# Mutations in an antibody Fv directed at a plasmid stabilization protein

Target, a plasmid stabilization protein from Pseudomonadota: MRLVQWSNDALDDLEKQIVHIAMDNATAARQVAKRIRETGDALKEFATGRPGRVSGTYEKSVNRLPYIIVYALNDGDTVLTILRVVHTARNWPEDDWPER

Starting antibody Fv, heavy (VH) and light (VL) variable domains: VH: QVQLLESGGKLVKPGGSLRLSCAASGFNFEIYLDIWIRQAPGKGLEWISYIFSRTGGTIYADSLMGRFTISRDNAKNSLYLQMNSLRTEDTAVYYCARRPPDLFVPDTEESFKIHWGQGTLVTVSS VL: DIVMTQSPLSLPVTPGEPASISCRSSQSLLLDDGNNMLEWYLQKPGQSPQLLIYLASNRFSGVPDRFSGSGSGTDFTLKISRVEAEDAGVYYCMQNYELKLTFGGGTKVEIK

Folding the sequences together gives this model.
Amino acid sequence: MRLVQWSNDALDDLEKQIVHIAMDNATAARQVAKRIRETGDALKEFATGRPGRVSGTYEKSVNRLPYIIVYALNDGDTVLTILRVVHTARNWPEDDWPER
Amino acid sequence: QVQLLESGGKLVKPGGSLRLSCAASGFNFEIYLDIWIRQAPGKGLEWISYIFSRTGGTIYADSLMGRFTISRDNAKNSLYLQMNSLRTEDTAVYYCARRPPDLFVPDTEESFKIHWGQGTLVTVSS
Amino acid sequence: DIVMTQSPLSLPVTPGEPASISCRSSQSLLLDDGNNMLEWYLQKPGQSPQLLIYLASNRFSGVPDRFSGSGSGTDFTLKISRVEAEDAGVYYCMQNYELKLTFGGGTKVEIK
Repeated sequence: MRLVQWSNDALDDLEKQIVHIAMDNATAARQVAKRIRETGDALKEFATGRPGRVSGTYEKSVNRLPYIIVYALNDGDTVLTILRVVHTARNWPEDDWPER
Repeated sequence: QVQLLESGGKLVKPGGSLRLSCAASGFNFEIYLDIWIRQAPGKGLEWISYIFSRTGGTIYADSLMGRFTISRDNAKNSLYLQMNSLRTEDTAVYYCARRPPDLFVPDTEESFKIHWGQGTLVTVSS
Repeated sequence: DIVMTQSPLSLPVTPGEPASISCRSSQSLLLDDGNNMLEWYLQKPGQSPQLLIYLASNRFSGVPDRFSGSGSGTDFTLKISRVEAEDAGVYYCMQNYELKLTFGGGTKVEIK
């Protein structure tokens, strides 16, 4: 088991998704937020993401939702840091990618 | 120990403006909602608005129709309510409140608890 | 908006007797995970509200076991098995199903 931590950028991303959805559908916002958080936290047991677009990162799709969790592992694979939460139907601006 | 402390309530004439403040301390939530709720004398609780802690996203009760604005200063860990075009029916005790979003799977019962301030009285009268 | 309707509005109770408060929502508060997003609060005179019950039936720590919540979907009940003097105050149900919180109109419990 590894420690999962959410970066400030990832927490900002998550909150933006919640606010965005909740303006039109508060129930959907709750369900989406729960799924994203559970997907990220589950990486503590099995880091099942694929290599990401930025060297040194990994991406995990949120099952049946249009979201990807971007994360990195430390040198011992003892700490997993969630860097970003990305909506797959939106372009991710290159200047918003986590720096390494 | 968690604490919320409202200030700024006073007597104001109809049509006036007033800004309420709320100072927060002792909380360890990474994501939370800051909330304003009011209670007119002898009446029930009425939710006014809330603001998300990180991005500043806001939602308001429809009944206020743009007269009130919630805001935060993260550096000061403070919540504000700007009230404009005040009416006599706005007379109430105003509470600030904070909770983690129950949108995540909770680890403890604390994830469902609203933490209330003590309230500050706003009186709108000629 | 979800409308929460409480009854009765006023409930005078003799100490030691049971009390029952009803709360009805304009739509189901049941999430897909089986949780009902309904909370019960007590506001004692001169105090801010305090949490009694979360998720419709879970008693918050420190709340006496004479308080119980039940119900699902749109119909919920708070029961006090043996009312004590310190139970006086106004009881509110609150839905937490949407991000926009709404409260019931309150039930004033008075001890005779």

The site was a largely helical surface of the target. The heavy chain initially met Asn8, Asp12, Glu15 and Lys16 through CDR-H2, while CDR-H1 and CDR-H3 reached a hydrophobic patch including Leu11, Leu14, Ile18 and Ala33. The light chain lay against the target between Ala22 and Lys34. Antibody residues are labelled heavy or light and numbered sequentially along each chain; residues without a chain label belong to the target.

All structures and outcomes came from comparing computer models, and none was measured. Each round mutated the best design so far, called the parent sequence, and was judged against it.

## Round 1: light Tyr97Leu

Light Tyr97Leu left predicted affinity unchanged. In CDR-L3, the tyrosine had packed against Thr27 and accepted a backbone hydrogen bond from Arg30. Leucine kept the bond, which needs no particular side chain, and gave up the packing, suggesting that the ring contributed little. The parent sequence was retained.

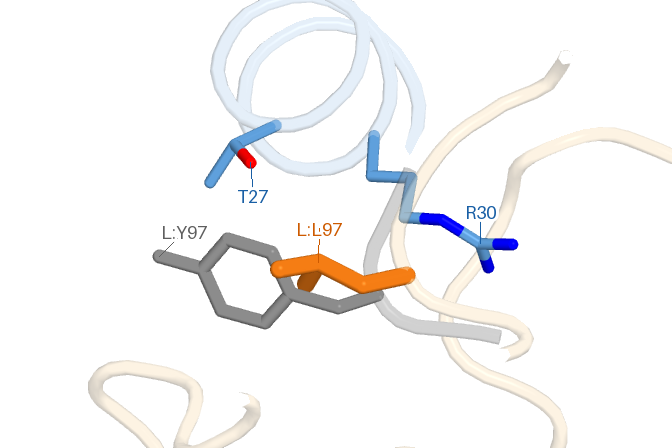
Light Tyr97Leu near Thr27 and Arg30, with the old side chain gray, the new one orange and target residues blue. Dashes in these pictures mark polar contacts in a single prediction; the description keeps to bonds found in a majority of the models.

## Round 2: heavy Thr55Ile and Phe104Trp

Heavy Thr55Ile with Phe104Trp ranked level with the parent sequence. Isoleucine at heavy 55 lost threonine's side-chain hydrogen bond to Glu15 and its contact with Asp12, but kept the backbone bond and the packing on Glu15 and Lys16. In CDR-H3, tryptophan still lay against Arg37 and exchanged Leu14 for Ala33. Either both mutations were tolerated or their effects cancelled, and neither was kept.

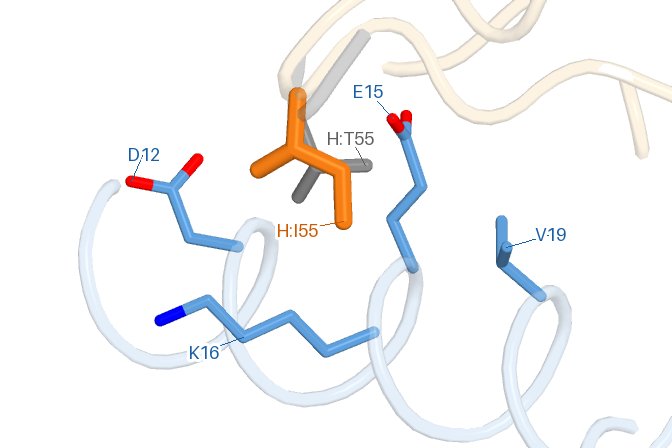
Heavy Thr55Ile beside Asp12, Glu15, Lys16 and Val19.

## Round 3: heavy Thr58Ser, Leu103Phe and Val105Ala

Predicted affinity rose with heavy Thr58Ser, Leu103Phe and Val105Ala. Like leucine, heavy Phe103 packed on Ile18 and Ala33, but it also reached Arg30, and its backbone hydrogen bond moved from Lys34 to Arg37. Heavy Ala105 gave up valine's contact with Lys34 and only grazed Arg37, while heavy 58 had no stable contact in either form.

Elsewhere, heavy Ile31, Arg54 and Ile59 gained packing on Glu15, Asp12 and Met23, respectively. The salt bridge from light Asp33 to Lys34 was lost, as was the contact of light Tyr97 with Thr27. A broader ring may have covered the hydrophobic patch better, although no mutation was tested alone. All three entered the parent sequence.

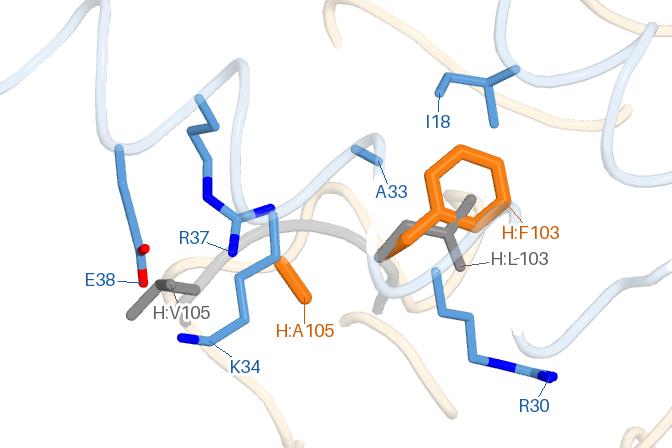
Heavy Leu103Phe and Val105Ala among Ile18, Arg30, Ala33, Lys34 and Arg37.

## Round 4: light Asn96Ser

Light Asn96Ser was expected to make no difference to affinity. Both residues hydrogen-bonded to Arg30 through the CDR-L3 backbone, which probably explains why the side chain could be shortened. The mutation was set aside.

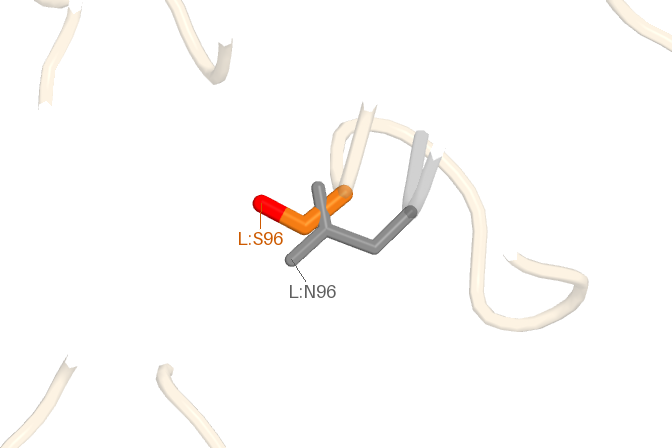
Light Asn96Ser, with no target residue close enough to be drawn.

## Round 5: heavy Gly56Ile, Phe103Tyr and Ala105Leu

The combination of heavy Gly56Ile, Phe103Tyr and Ala105Leu ranked lower. Heavy 56 lost its faint contact with Glu15, and heavy Leu105 did no more at Arg37 than alanine had. Tyrosine preserved the packing of heavy 103, though the backbone bond to Arg37 passed to heavy Phe104. Packing was lost between heavy Ile31 and Glu15, and between heavy Phe104 and Ile18. Replacing a flexible glycine or bringing a hydroxyl to a nonpolar surface could each have carried a cost. The parent sequence stood.

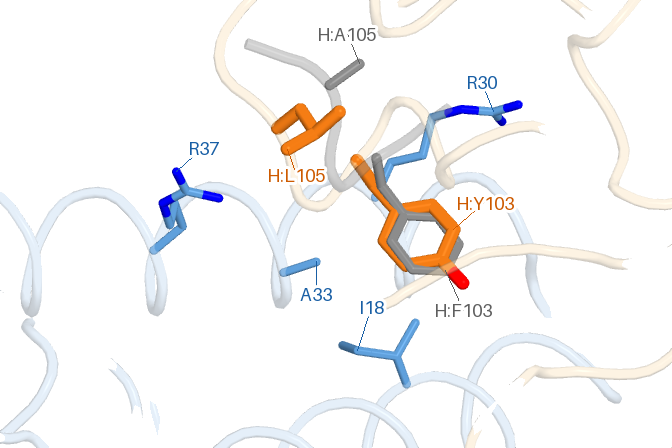
Heavy Phe103Tyr and Ala105Leu with Ile18, Arg30, Ala33 and Arg37.

## Round 6: heavy Phe52Asn

Heavy Phe52Asn was expected to reduce affinity sharply. The phenylalanine in CDR-H2 had rested on Glu15 and Val19, whereas the variant could not be placed reliably on the target. A small polar amide presumably could not replace a ring covering valine and the aliphatic part of glutamate. The mutation was discarded.

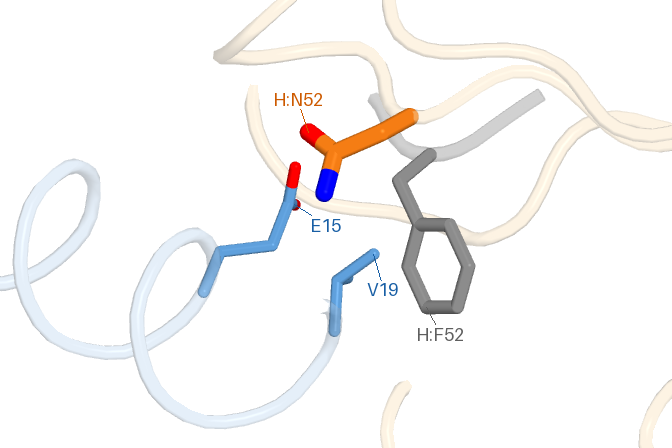
Heavy Phe52Asn near Glu15 and Val19, with the variant superimposed on the earlier design's pose.

## Round 7: heavy Phe52Trp and light Leu99Asn

Together, heavy Phe52Trp and light Leu99Asn were expected to enhance affinity. Tryptophan presented a larger ring to the same Glu15 and Val19. In CDR-L3, asparagine replaced leucine's packing on Ala22 and Met23 with a hydrogen bond to the Ala22 backbone. Heavy Phe104 also shifted, gaining Leu11 and leaving Ile18. The wider aromatic surface, the new bond or both may have been responsible, and the pair was carried forward.

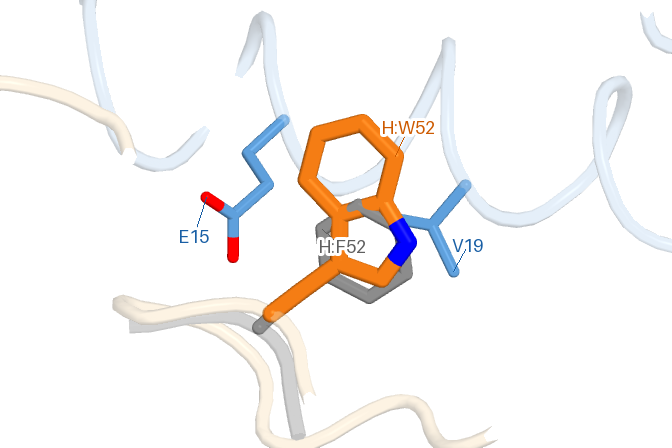
Heavy Phe52Trp against Glu15 and Val19.

## Round 8: heavy Ile59Thr and light Glu98Leu

Predicted affinity fell with heavy Ile59Thr and light Glu98Leu. Heavy 59 had no persistent target contact before or after, and light 98 lost only a marginal one with Ala26. However, the backbone hydrogen bond from light Asn96 to Arg30 disappeared, so CDR-L3 may have been disturbed indirectly. Neither mutation was kept.

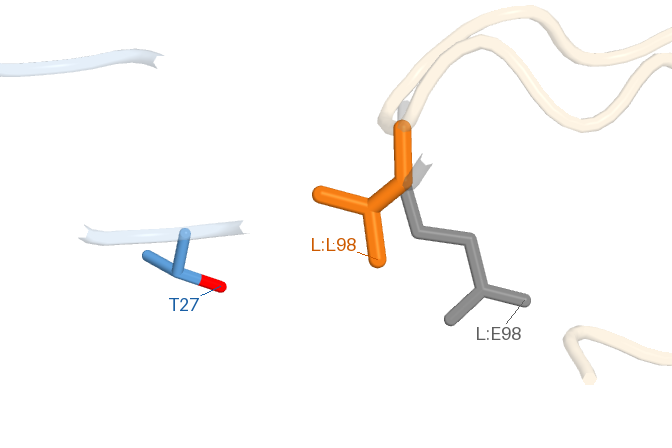
Light Glu98Leu near Thr27, with the old binder superimposed on the new pose.

## Round 9: heavy Phe104Glu and light Leu31Tyr

Heavy Phe104Glu with light Leu31Tyr was expected to hurt binding. Glutamate formed a salt bridge with Arg37 in place of phenylalanine's packing on Leu11, Leu14 and Arg37. In CDR-L1, tyrosine packed on and hydrogen-bonded to Arg30, which leucine had only brushed. Heavy Glu30 also paired with Arg37 and heavy Phe103 reached Leu14, but heavy Arg99 came near the like charge of Arg30. The new polar contacts, which compete with water, may not have repaid the lost hydrophobic cover and possible repulsion. The parent sequence was unchanged.

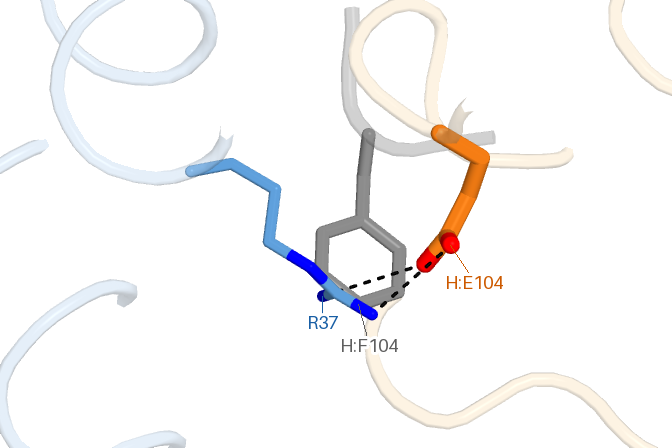
Heavy Phe104Glu beside Arg37, with the old binder superimposed on the new pose.

## Round 10: heavy Asp102Ile and Ala105Val

Heavy Asp102Ile and Ala105Val had no clear effect on the ranking. Isoleucine removed the salt bridge from heavy 102 to Arg30 and barely reached that residue. Heavy Val105 had no lasting contact, and heavy Phe103 lost Ala33. The contacts did not explain why these losses were tolerated, but the salt bridge appeared dispensable in this setting. The pair was not adopted.

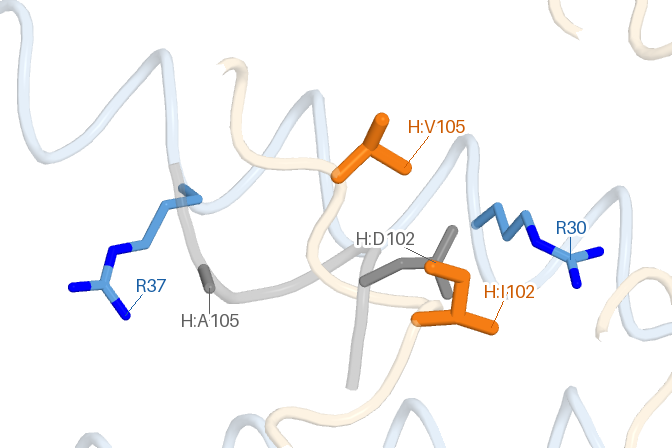
Heavy Asp102Ile and Ala105Val with Arg30 and Arg37.

## Round 11: heavy Ser53Asn, Phe103Tyr and Phe104Asp

The variant with heavy Ser53Asn, Phe103Tyr and Phe104Asp ranked far lower. Asparagine lost the hydrogen bond that heavy Ser53 had made to Glu15, and heavy Ile31 lost its packing there. Heavy Tyr103 touched Leu14 instead of Arg30, while heavy Asp104 traded the ring's hydrophobic contacts for a salt bridge to Arg37. Light Asp33 regained its bridge to Lys34. As in round 9, added charge pairs seemed a poor substitute for packing, although the weakened hold on Glu15 could have mattered as much. The variant was dropped.

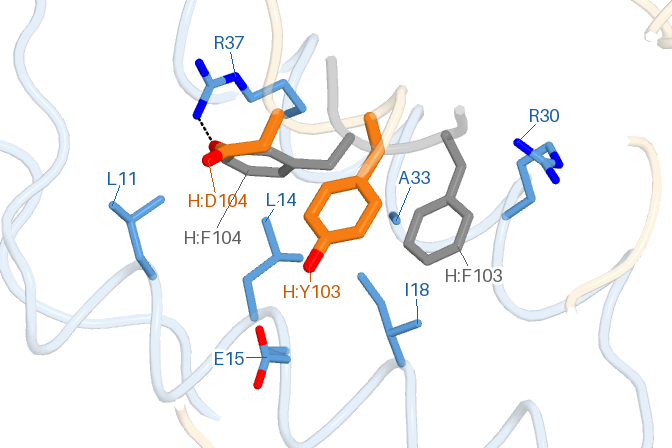
Heavy Phe103Tyr and Phe104Asp among Leu11, Leu14, Ile18, Arg30, Ala33 and Arg37.

## Round 12: heavy Glu30Tyr, Trp52Ile and Ile59Tyr

Predicted affinity fell steeply with heavy Glu30Tyr, Trp52Ile and Ile59Tyr. No dependable pose emerged, so new contacts could not be assigned. In the parent sequence, heavy Glu30 had packed on Leu11 and heavy Trp52 on Glu15 and Val19, while heavy Ile59 had no regular partner. Given round 6, loss of the ring at heavy 52 was the likeliest cause, though it was not isolated here. None was retained.

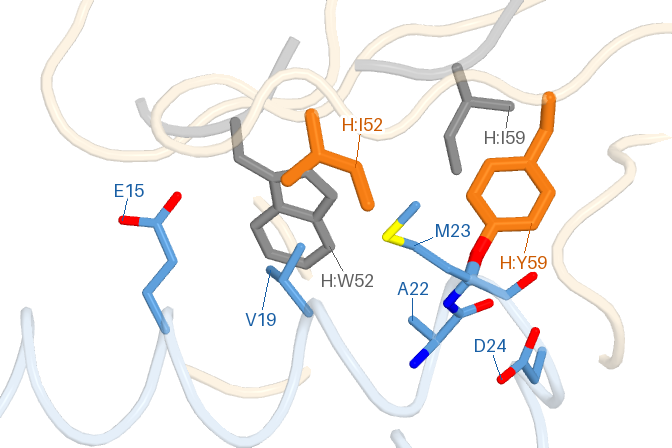
Heavy Trp52Ile and Ile59Tyr with Glu15, Val19, Ala22, Met23 and Asp24.

## Round 13: heavy Glu30Leu and Glu109Asp

Heavy Glu30Leu with Glu109Asp ranked alongside the parent sequence. Leucine in CDR-H1 packed on Leu11 as glutamate had, suggesting that this contact needed aliphatic carbons more than charge. Heavy 109 had no stable contact with either acidic residue. The mutations were not taken further.

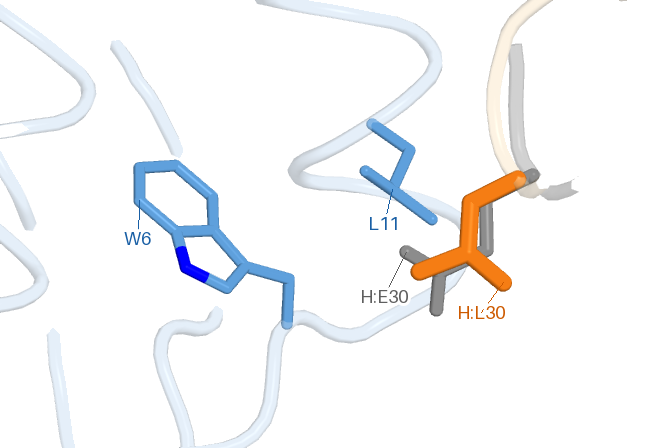
Heavy Glu30Leu near Trp6 and Leu11.

## Round 14: heavy Trp52Met

Heavy Trp52Met was expected to hurt binding severely. Methionine still packed on Glu15 and Val19, so the identity of the partners did not account for the drop. Since phenylalanine and tryptophan had both served here, the position probably required a broad, rigid aromatic face that a flexible hydrophobic chain could not supply. Tryptophan remained.

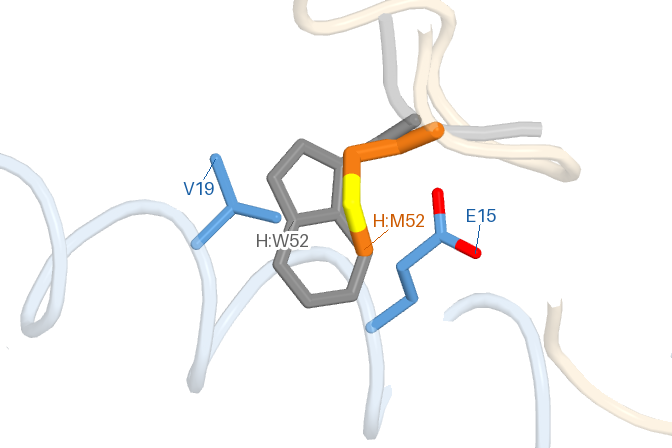
Heavy Trp52Met against Glu15 and Val19.

## Round 15: light Met37Tyr

Predicted affinity held steady with light Met37Tyr. The tyrosine in CDR-L1 packed on Arg30, which methionine had scarcely touched. Aromatic rings often stack well with arginine, but this contact brought no evident benefit, and the parent sequence was kept.

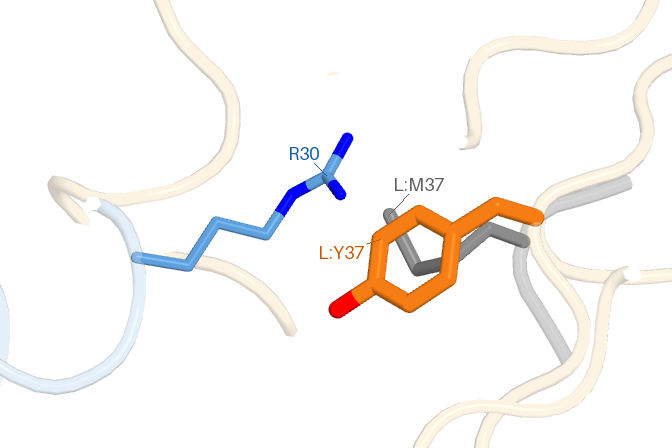
Light Met37Tyr beside Arg30.

## Round 16: heavy Gly57Ala

Heavy Gly57Ala was expected to enhance affinity. Glycine in CDR-H2 had made only glancing contact with Val19, whereas alanine packed against it. The methyl group probably filled a small space by the valine already covered by heavy Trp52, and it may also have stiffened the loop. The mutation was kept.

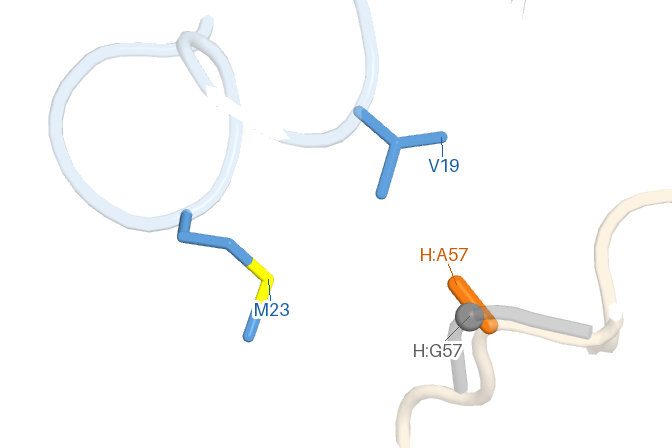
Heavy Gly57Ala near Val19 and Met23.

## The resulting design

The best design overall came from round 16 and carried heavy Phe52Trp, Gly57Ala, Thr58Ser, Leu103Phe and Val105Ala, with light Leu99Asn. It ranked far higher than the starting Fv, and its interface was predicted with confidence.

Final sequence: VH: QVQLLESGGKLVKPGGSLRLSCAASGFNFEIYLDIWIRQAPGKGLEWISYIWSRTGASIYADSLMGRFTISRDNAKNSLYLQMNSLRTEDTAVYYCARRPPDFFAPDTEESFKIHWGQGTLVTVSS VL: DIVMTQSPLSLPVTPGEPASISCRSSQSLLLDDGNNMLEWYLQKPGQSPQLLIYLASNRFSGVPDRFSGSGSGTDFTLKISRVEAEDAGVYYCMQNYENKLTFGGGTKVEIK

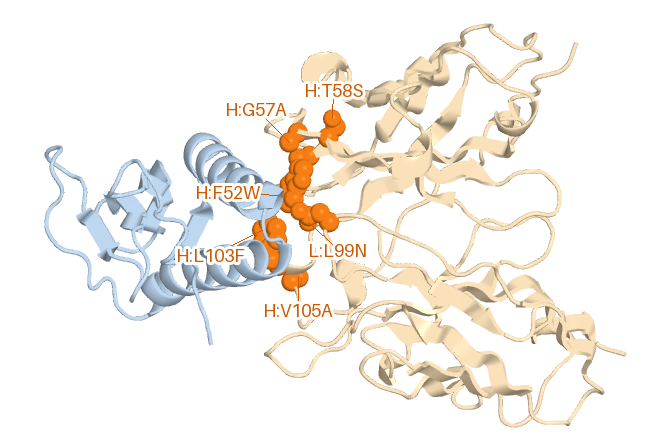
The whole final complex, with the target pale blue, the binder pale orange and side chains that differ from the start as orange spheres.

## What the target asks of a binder

The predictions favored close packing by CDR-H2 over Glu15 and Val19, with an aromatic residue at heavy 52 and alanine rather than glycine at heavy 57. The best design also surrounded Glu15 with hydrogen bonds from heavy Ser53, Arg54 and Thr55, and heavy Arg54, which was never varied, engaged Asn8 and Asp12.

In CDR-H3, the higher-ranking designs placed phenylalanines at heavy 103 and 104, covering Leu14, Ile18, Ala33 and the nearby arginines. Light 96 and 97 held Arg30 through their backbones and tolerated the side chains tried, while the polar light Asn99 bonded to the Ala22 backbone.

The predictions argued most firmly against removing the ring at heavy 52. Acidic residues at heavy 104 and tyrosine at heavy 103 appeared only in lower-ranking designs, though always with other mutations. Overall, the models favored aromatic and small nonpolar side chains fitted to the helical surface over additional salt bridges to the target's basic residues.